The target was a galectin from Electrophorus.

Target sequence: MNGVVVQNMSFKAGQTLTVKGVPSIDSTNFAINVGNSSEDLALHINPRFDAHGDQQAVVCNSFQGGNWCQEHREGGFPFKQGEDFKIQITFNSEEFRIILPDGSEIHFPNRTGGKKYKYMHFEGEARIYSIEIK

Starting minibinder sequence: MRYRVTIDEAAEGSRYRVRVENLDDGPTIVFEVATPPGVEPLEIVTAIDDDEPLEVEYPGNTFVVEKVPQ

In silico complex, binder last:
């Protein structure tokens, strides 16, 4: 589902955010964004099936003041078009810990050092059907 | 308090059913709304802050869930 924005859903350090969705059968990429606003994203998780010159890569970044920062690329690509996925995210002041569908982990720096984020939005060709903070 | 907010299509199309379950032994509220096309089923499970209502925005639609005084 493209363009869903959730505001005032408090995601605090130490909590776990669980996102469930399904990429479309012809998905090129999708993204999960967590931060303070559309222009201040602490975490951008972008699984790319075939987009931006990448094939089957998970690219993470942050977005500060209208600018993308240094990309992080790590691990494999446990996503398949048309198949349900679950991504789990937790963080502290130093890093996000992202658990991918196969149980593998990405460790991405919490560059802003925030302890609470209230803004999320979802992009690309995946239908997001469950968002849970525990 | 934690809530499960479910937005899905009502049985008779063109309407959506919104279910707000209080996960801490509070009441459950269910109501239906007519919405424009483009709203797809979504479940959100979260605490809702006392002073900031939860806001869910789809292209062309916004749903707001707020805690009301008891």
């Amino acid at each position: 589902m493209n363009g869903v924005v959730v505001q005032n859903m408090s995601f605090k350090a130490g909590q776990t955010l669980t996102v469930k969705g399904v990429p479309s059968i012809d998905s090129t990429n999708f993204a999960i964004n967590v931060g303070n606003s559309s222009e201040d994203l602490a975490l951008h998780i972008n699984p790319r099936f075939d987009a931006h010159g990448d094939q089957q890569a998970v690219v993470c970044n942050s977005f500060q003041g209208g600018n993308w920062c240094q990309e992080h690329r790590e691990g494999g690509f446990p996503f398949k078009q048309g198949e349900d996925f679950k991504i789990q995210i937790t963080f502290n002041s130093e890093e996000f810990r992202i658990i991918l569908p196969d149980g593998s982990e990405i460790h991405f720096p919490n560059r802003t050092g925030g302890k609470k984020y209230k803004y999320m939005h979802f992009e690309g060709e995946a239908r997001i059907y469950s968002i849970e903070i525990k | 308090m934690r809530y499960r907010v479910t937005i899905d299509e009502a049985a008779e199309g063109s309407r959506y059913r919104v279910r707000v379950e209080n996960l801490d032994d509070g009441p459950t509220i269910v109501f239906e709304v007519a919405t424009p096309p483009g709203v797809e089923p979504l479940e959100i499970v979260t605490a809702i802050d006392d002073d900031e209502p939860l806001e869910v925005e789809y292209p062309g639609n916004t749903f707001v869930v707020e805690k009301v005084p008891q």

Binding was never measured; all structures and outcomes described here were computed predictions.

## Round 1

The substitution L42→F was made in strand 4 of the binder, where leucine packed against target Y129 and I131. When it was applied, predicted binding went down. The variant could not be placed reliably on the target, suggesting that the site suited a branched aliphatic side chain better than a larger, rigid ring. The starting design remained the current lead.

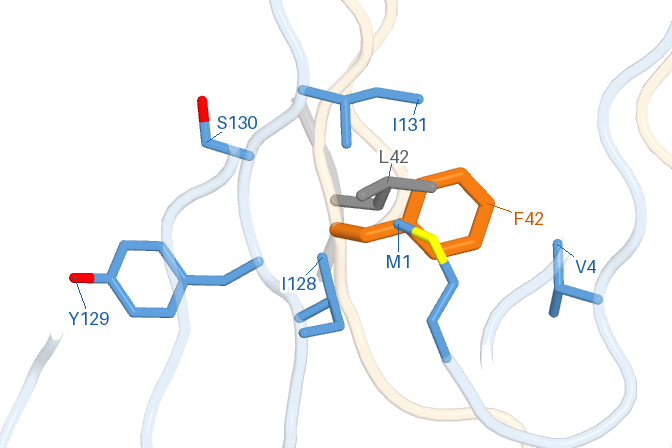
Binder L42→F with target V4, Y129 and I131, showing the old side chain in gray, the new in orange and target residues in blue. Dashes in these pictures mark polar contacts in a single prediction; only those that persist from model to model count as bonds in the text.

## Round 2

R2→N, V45→K and V56→L were combined. Binder R2, in strand 1, formed a salt bridge with target E132 and hydrogen-bonded to the I133 backbone. Binder V45, in strand 4, made backbone hydrogen bonds with target I131 and I133 and packed against E132, while V56, in strand 5, grazed target V4 and V5.

The variant was predicted to bind more weakly than the current lead and was discarded. No dependable binding geometry emerged. Asparagine lacks arginine's charge and reach, which may have mattered, but the substitutions could not be judged separately.

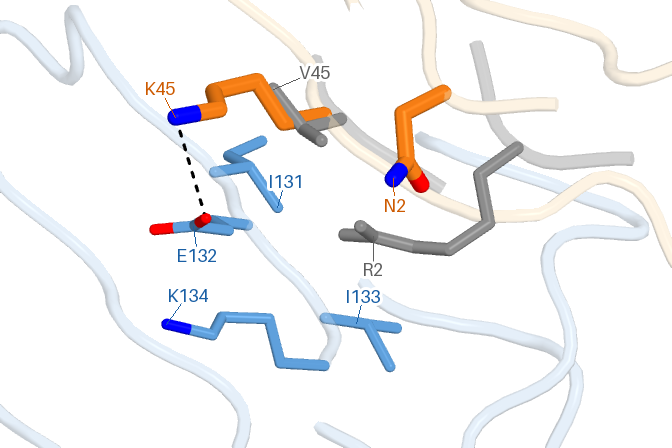
Binder V45→K and R2→N with target I131, E132, I133 and K134.

## Round 3

Two binder loop prolines were replaced, P37→R and P59→A. P37 had no persistent target contact, and P59 only brushed target N2. The predicted effect on affinity was strongly beneficial, and the variant became the current lead.

The new residues made no additional contacts. Binder L42 gained packing against target V4 but lost I131, and binder E40 left target M1. Removing proline's backbone constraint may have let the loops settle differently, although neither substitution was tested alone.

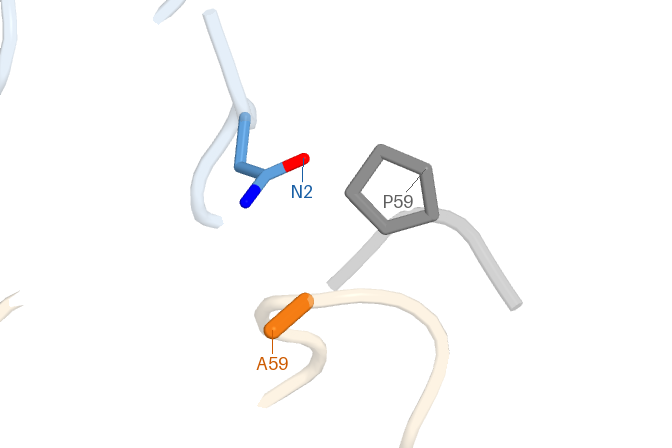
Binder P59→A near target N2, with the old binder superimposed on the new pose.

## Round 4

This round combined E43→N, P53→Q and E55→L. Binder E43, in strand 4, paired through its backbone with target Y129 and I131 and hydrogen-bonded to S130. Binder loop residue P53 made a backbone hydrogen bond to target N8, and E55, in strand 5, paired with the backbone of target Q7.

With these substitutions, predicted binding weakened sharply, and the current lead was kept. The binder adopted a different pose, in which N43 only grazed target V5, and Q53 and L55 had no lasting contact. Most of the lost bonds involved backbone atoms, so the side chains probably acted indirectly, by altering how the strands aligned.

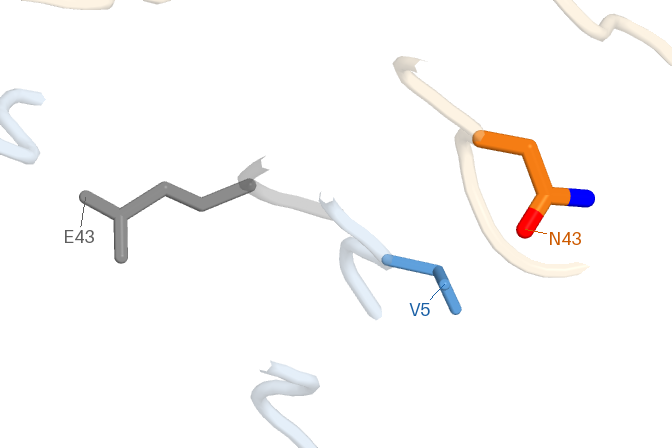
Binder E43→N near target V5, with the old binder overlaid on the new pose.

## Round 5

I7→V shortened a strand 1 residue of the binder that had no persistent target contact. Introducing it gave a large improvement in predicted binding, and it was carried forward.

V7 likewise stayed off the target. Binder L42 regained target I131, whereas binder R2 lost its bonds to target E132 and I133, and binder E52 stopped packing against target K118. These contacts did not explain the gain; removing a methyl group may have eased packing within the binder.

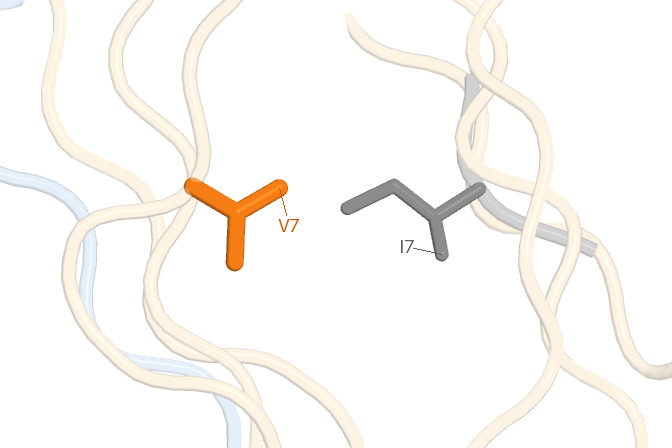
Binder I7→V, with the old binder overlaid on the new pose and no target residue close enough to draw.

## Round 6

L42→F was combined with E57→K and A59→I. Binder L42 packed against target V4, Y129 and I131. Binder E57, in strand 5, paired with the backbone of target V5 and packed against it, and loop residue A59 lightly touched target N2 and G3.

When all three were applied, predicted binding fell steeply, and none was kept. No reliable pose was obtained. As in round 1, phenylalanine may have crowded the site, though the charge reversal at 57 or the added bulk at 59 could have contributed.

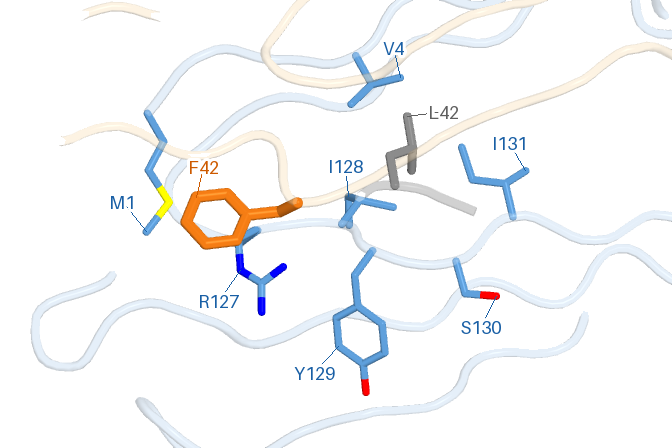
Binder L42→F among target V4, Y129, I131 and their neighbors, with the variant superimposed on the earlier design's pose.

## Round 7

A34→P, in binder strand 3, was paired with the loop substitution G38→N. Neither original residue contacted the target consistently. The variant showed weaker predicted binding than the current lead and was set aside.

Binder N38 made a backbone hydrogen bond to target N2, binder R2 recovered its bonds to target E132 and I133, and binder E40 formed a salt bridge with target R127. Binder L42 lost target I131. P34 made no contact, but proline lacks an amide hydrogen and may have disturbed the binder's own sheet, outweighing the added bonds.

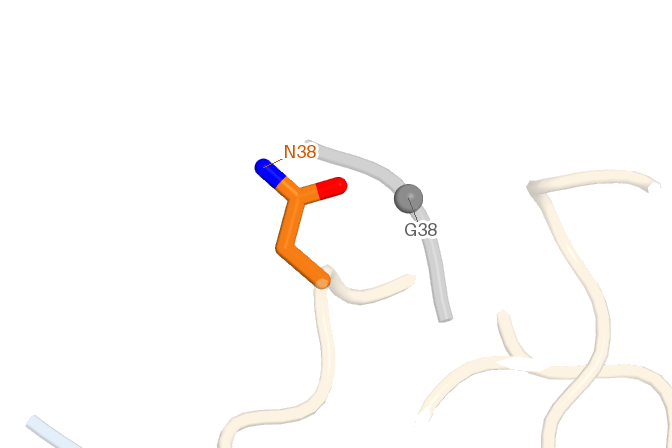
Binder G38→N, with the old binder overlaid on the new pose and no target residue within drawing range.

## Round 8

D25→W replaced a binder loop aspartate that formed a salt bridge with target K134. The expected effect on affinity was severely detrimental, so D25 was retained.

W25 found no stable target contact, although binder E52 resumed packing against target K118. The likely cost was exchanging a charge complementary to lysine for a large hydrophobic ring with nothing on the target to pack against.

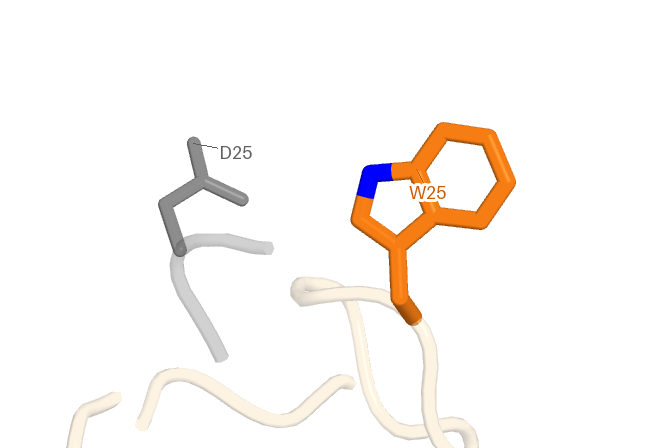
Binder D25→W, with the old binder superimposed on the new pose and no target residue near enough to show.

## Round 9

T46→F and L54→I altered residues in binder strands 4 and 5 that both packed against target M9. With this pair, predicted binding weakened greatly, and the current lead stood.

The complex could not be modelled with confidence. Phenylalanine is much larger than threonine, and isoleucine branches closer to the backbone than leucine, so either might have spoiled the fit around the methionine.

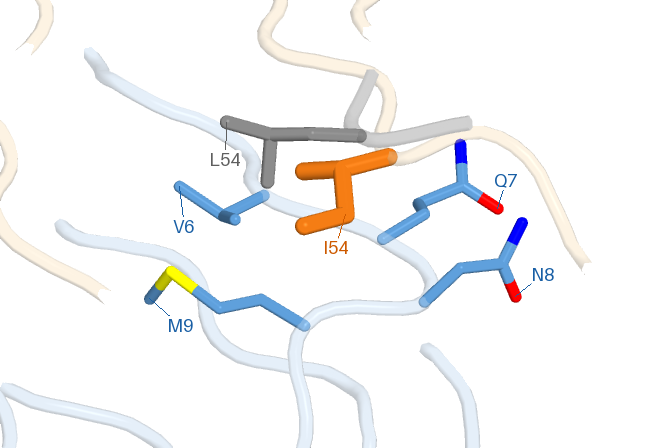
Binder L54→I with target V6, Q7, N8 and M9.

## Round 10

D25→L and E52→Y removed two acidic loop residues from the binder. D25 formed a salt bridge with target K134, while E52 formed one with target K118 and packed against N8. Introducing them produced a steep decline in predicted binding, and both were dropped.

Neither new residue held a target contact. Binder D51 took over the bridge to target K118, and binder I44 lost target I131. Together with round 8, this suggested that the lysines were better matched by carboxylates than by hydrophobic groups.

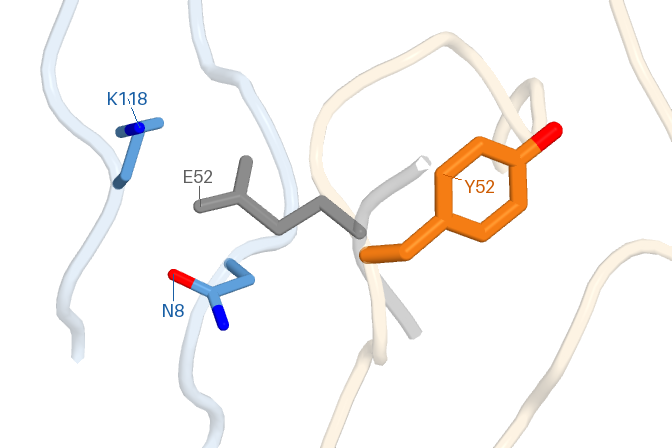
Binder E52→Y with target N8 and K118.

## Round 11

V45→I and L54→F enlarged two binder strand residues. V45 paired with the backbone of target I131 and I133 and packed against E132; L54 packed against target M9. When both were applied, predicted binding went down markedly, leaving the current lead unchanged.

I45 kept valine's contacts, and F54 packed against target N8 as well as M9. Binder E43 gained packing on target S130 and binder E57 a hydrogen bond to target Q7, while binder E52 lost target N8. The contacts offered no clear explanation, though the bulkier side chains may have fitted less comfortably.

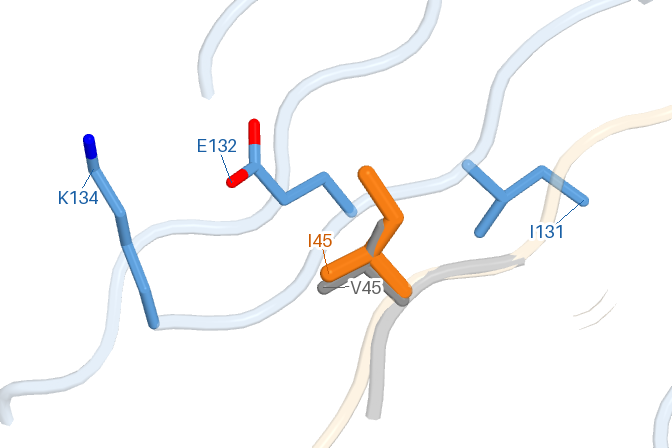
Binder V45→I with target I131, E132 and K134.

## Round 12

S14→T and P36→T in binder loops were combined with N22→P in strand 2. None of these positions had a persistent target contact. The variant was predicted to bind more strongly and became the current lead.

The new residues also stayed clear of the target. Binder R2 regained its bonds to target E132 and I133 and packed against K134, while binder L42 lost target I131. A small adjustment of the fold was plausible, but round 7 had shown similar shifts with the opposite outcome, so R2 alone was an insufficient explanation.

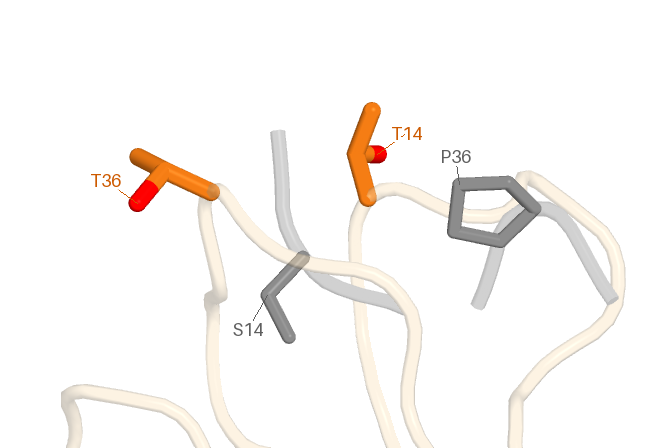
Binder S14→T and P36→T, with no target residue close enough to draw.

## Round 13

G38→N and V68→I were made in binder loops. In the current lead, G38 made a backbone hydrogen bond to target N2, and V68 had no regular contact. Essentially no effect on affinity was predicted, and the pair was not adopted.

N38 preserved the bond, I68 stayed off the target, and binder D49 gained a hydrogen bond to target S10. Since glycine already supplied the backbone interaction, asparagine probably added little.

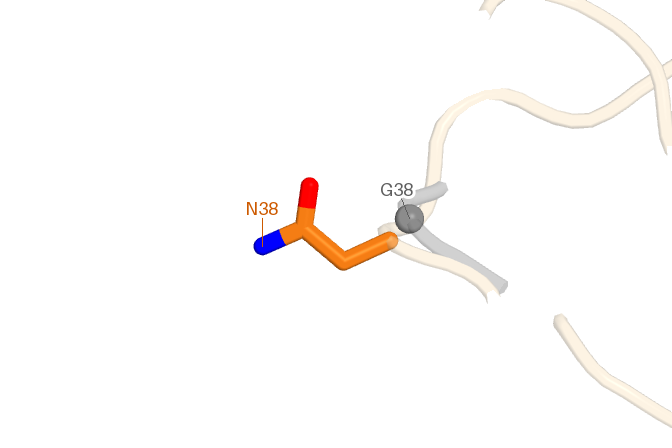
Binder G38→N, with no target residue near enough to show.

## Round 14

This round combined R37→P, V45→S and Y58→F. Binder loop residue R37 grazed target N2, V45 paired with target I131 and I133 and packed against E132, and Y58, in strand 5, packed against target N2 and V4. With these substitutions, predicted binding weakened substantially, and the current lead was kept.

S45 retained valine's contacts, but P37 and F58 both lost target N2. Binder R2 lost target E132, I133 and K134, while binder L42 gained target I128 and I131. Restoring a proline removed in round 3, serine's lower strand propensity and loss of the tyrosine hydroxyl were all possible causes.

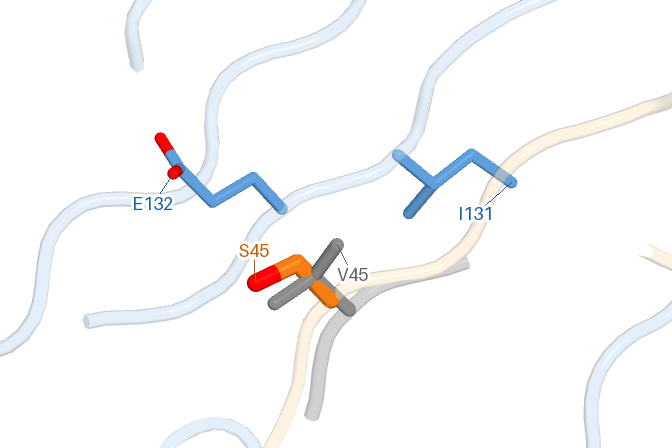
Binder V45→S with target I131 and E132.

## Round 15

G38→N was combined with Y16→A in binder strand 2 and N61→T in strand 6. Only G38 engaged the target, through its backbone bond to N2. Introducing the three gave an improvement in predicted binding, and all were carried forward.

N38 kept that bond, A16 and T61 made no steady contact, and binder L54 gained packing against target V6. Because G38→N had appeared in losing and neutral variants, the gain more likely involved position 16 or 61, perhaps through a repositioning of strand 5.

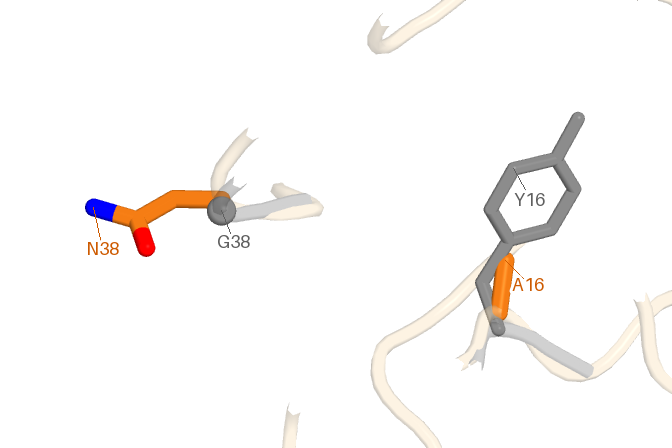
Binder G38→N and Y16→A, with no target residue within drawing range.

## Round 16

E40→D, D49→G and L54→V each shortened a binder side chain. Loop residue E40 packed against and formed a salt bridge with target R127, loop residue D49 brushed target S10, and L54 packed against target V6 and M9. When these were applied, predicted binding dropped sharply, and none was kept.

D40 lost target R127, G49 only grazed target N8, and V54 retained target M9 while binder V56 took over target V6. Binder N38 and Y58 both lost target N2. Aspartate and valine probably lacked the reach of the residues they replaced.

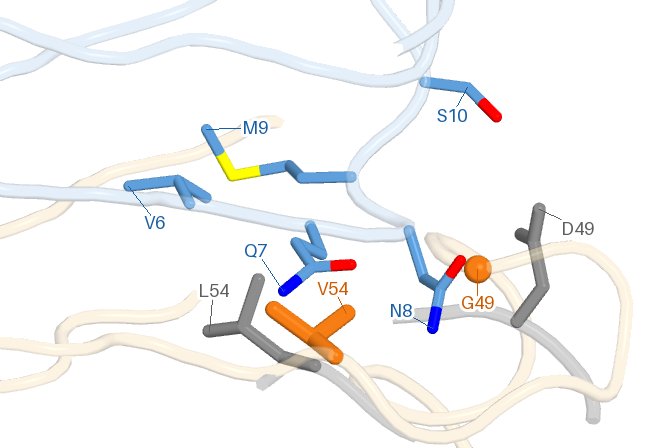
Binder L54→V and D49→G with target V6, Q7, N8, M9 and S10.

## Final design and target preferences

The best design came from round 15 and carried I7→V, S14→T, Y16→A, N22→P, P36→T, P37→R, G38→N, P59→A and N61→T. Its interface was modelled with confidence, and it was predicted to bind far better than the starting design.

Final sequence: MRYRVTVDEAAEGTRARVRVEPLDDGPTIVFEVATTRNVEPLEIVTAIDDDEPLEVEYAGTTFVVEKVPQ

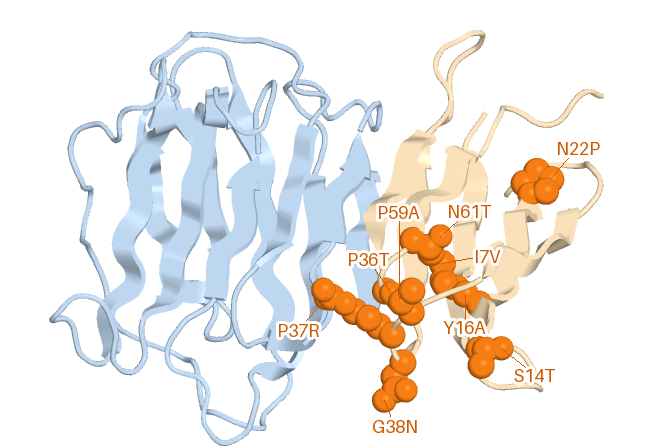
The final complex, with the target in pale blue, the binder in pale orange and side chains differing from the start as orange spheres.

The predictions favored a binder that paired with two target strands: binder E43 and V45 with the backbone of target Y129, I131 and I133, and binder E55 and E57 with target Q7 and V5. Moderately sized side chains suited the adjoining hydrophobic surface, with binder L42 on target V4 and Y129, I44 on I131, T46 on M9, and L54 on V6 and M9. Binder Y58 covered target N2 and V4. Complementary charges were favored around this core, namely binder R2, E40 and E52 opposite target E132, R127 and K118. Binder D25 also appeared worth keeping, although its bridge to target K134 was not among the final contacts.

The predictions disfavored phenylalanine at binder position 42 and hydrophobic replacements at 25. Every variant altering V45 or L54 also lost ground, though always alongside other substitutions. The predicted gains came from leaving the paired strands intact and adjusting the binder's loops and supporting strands.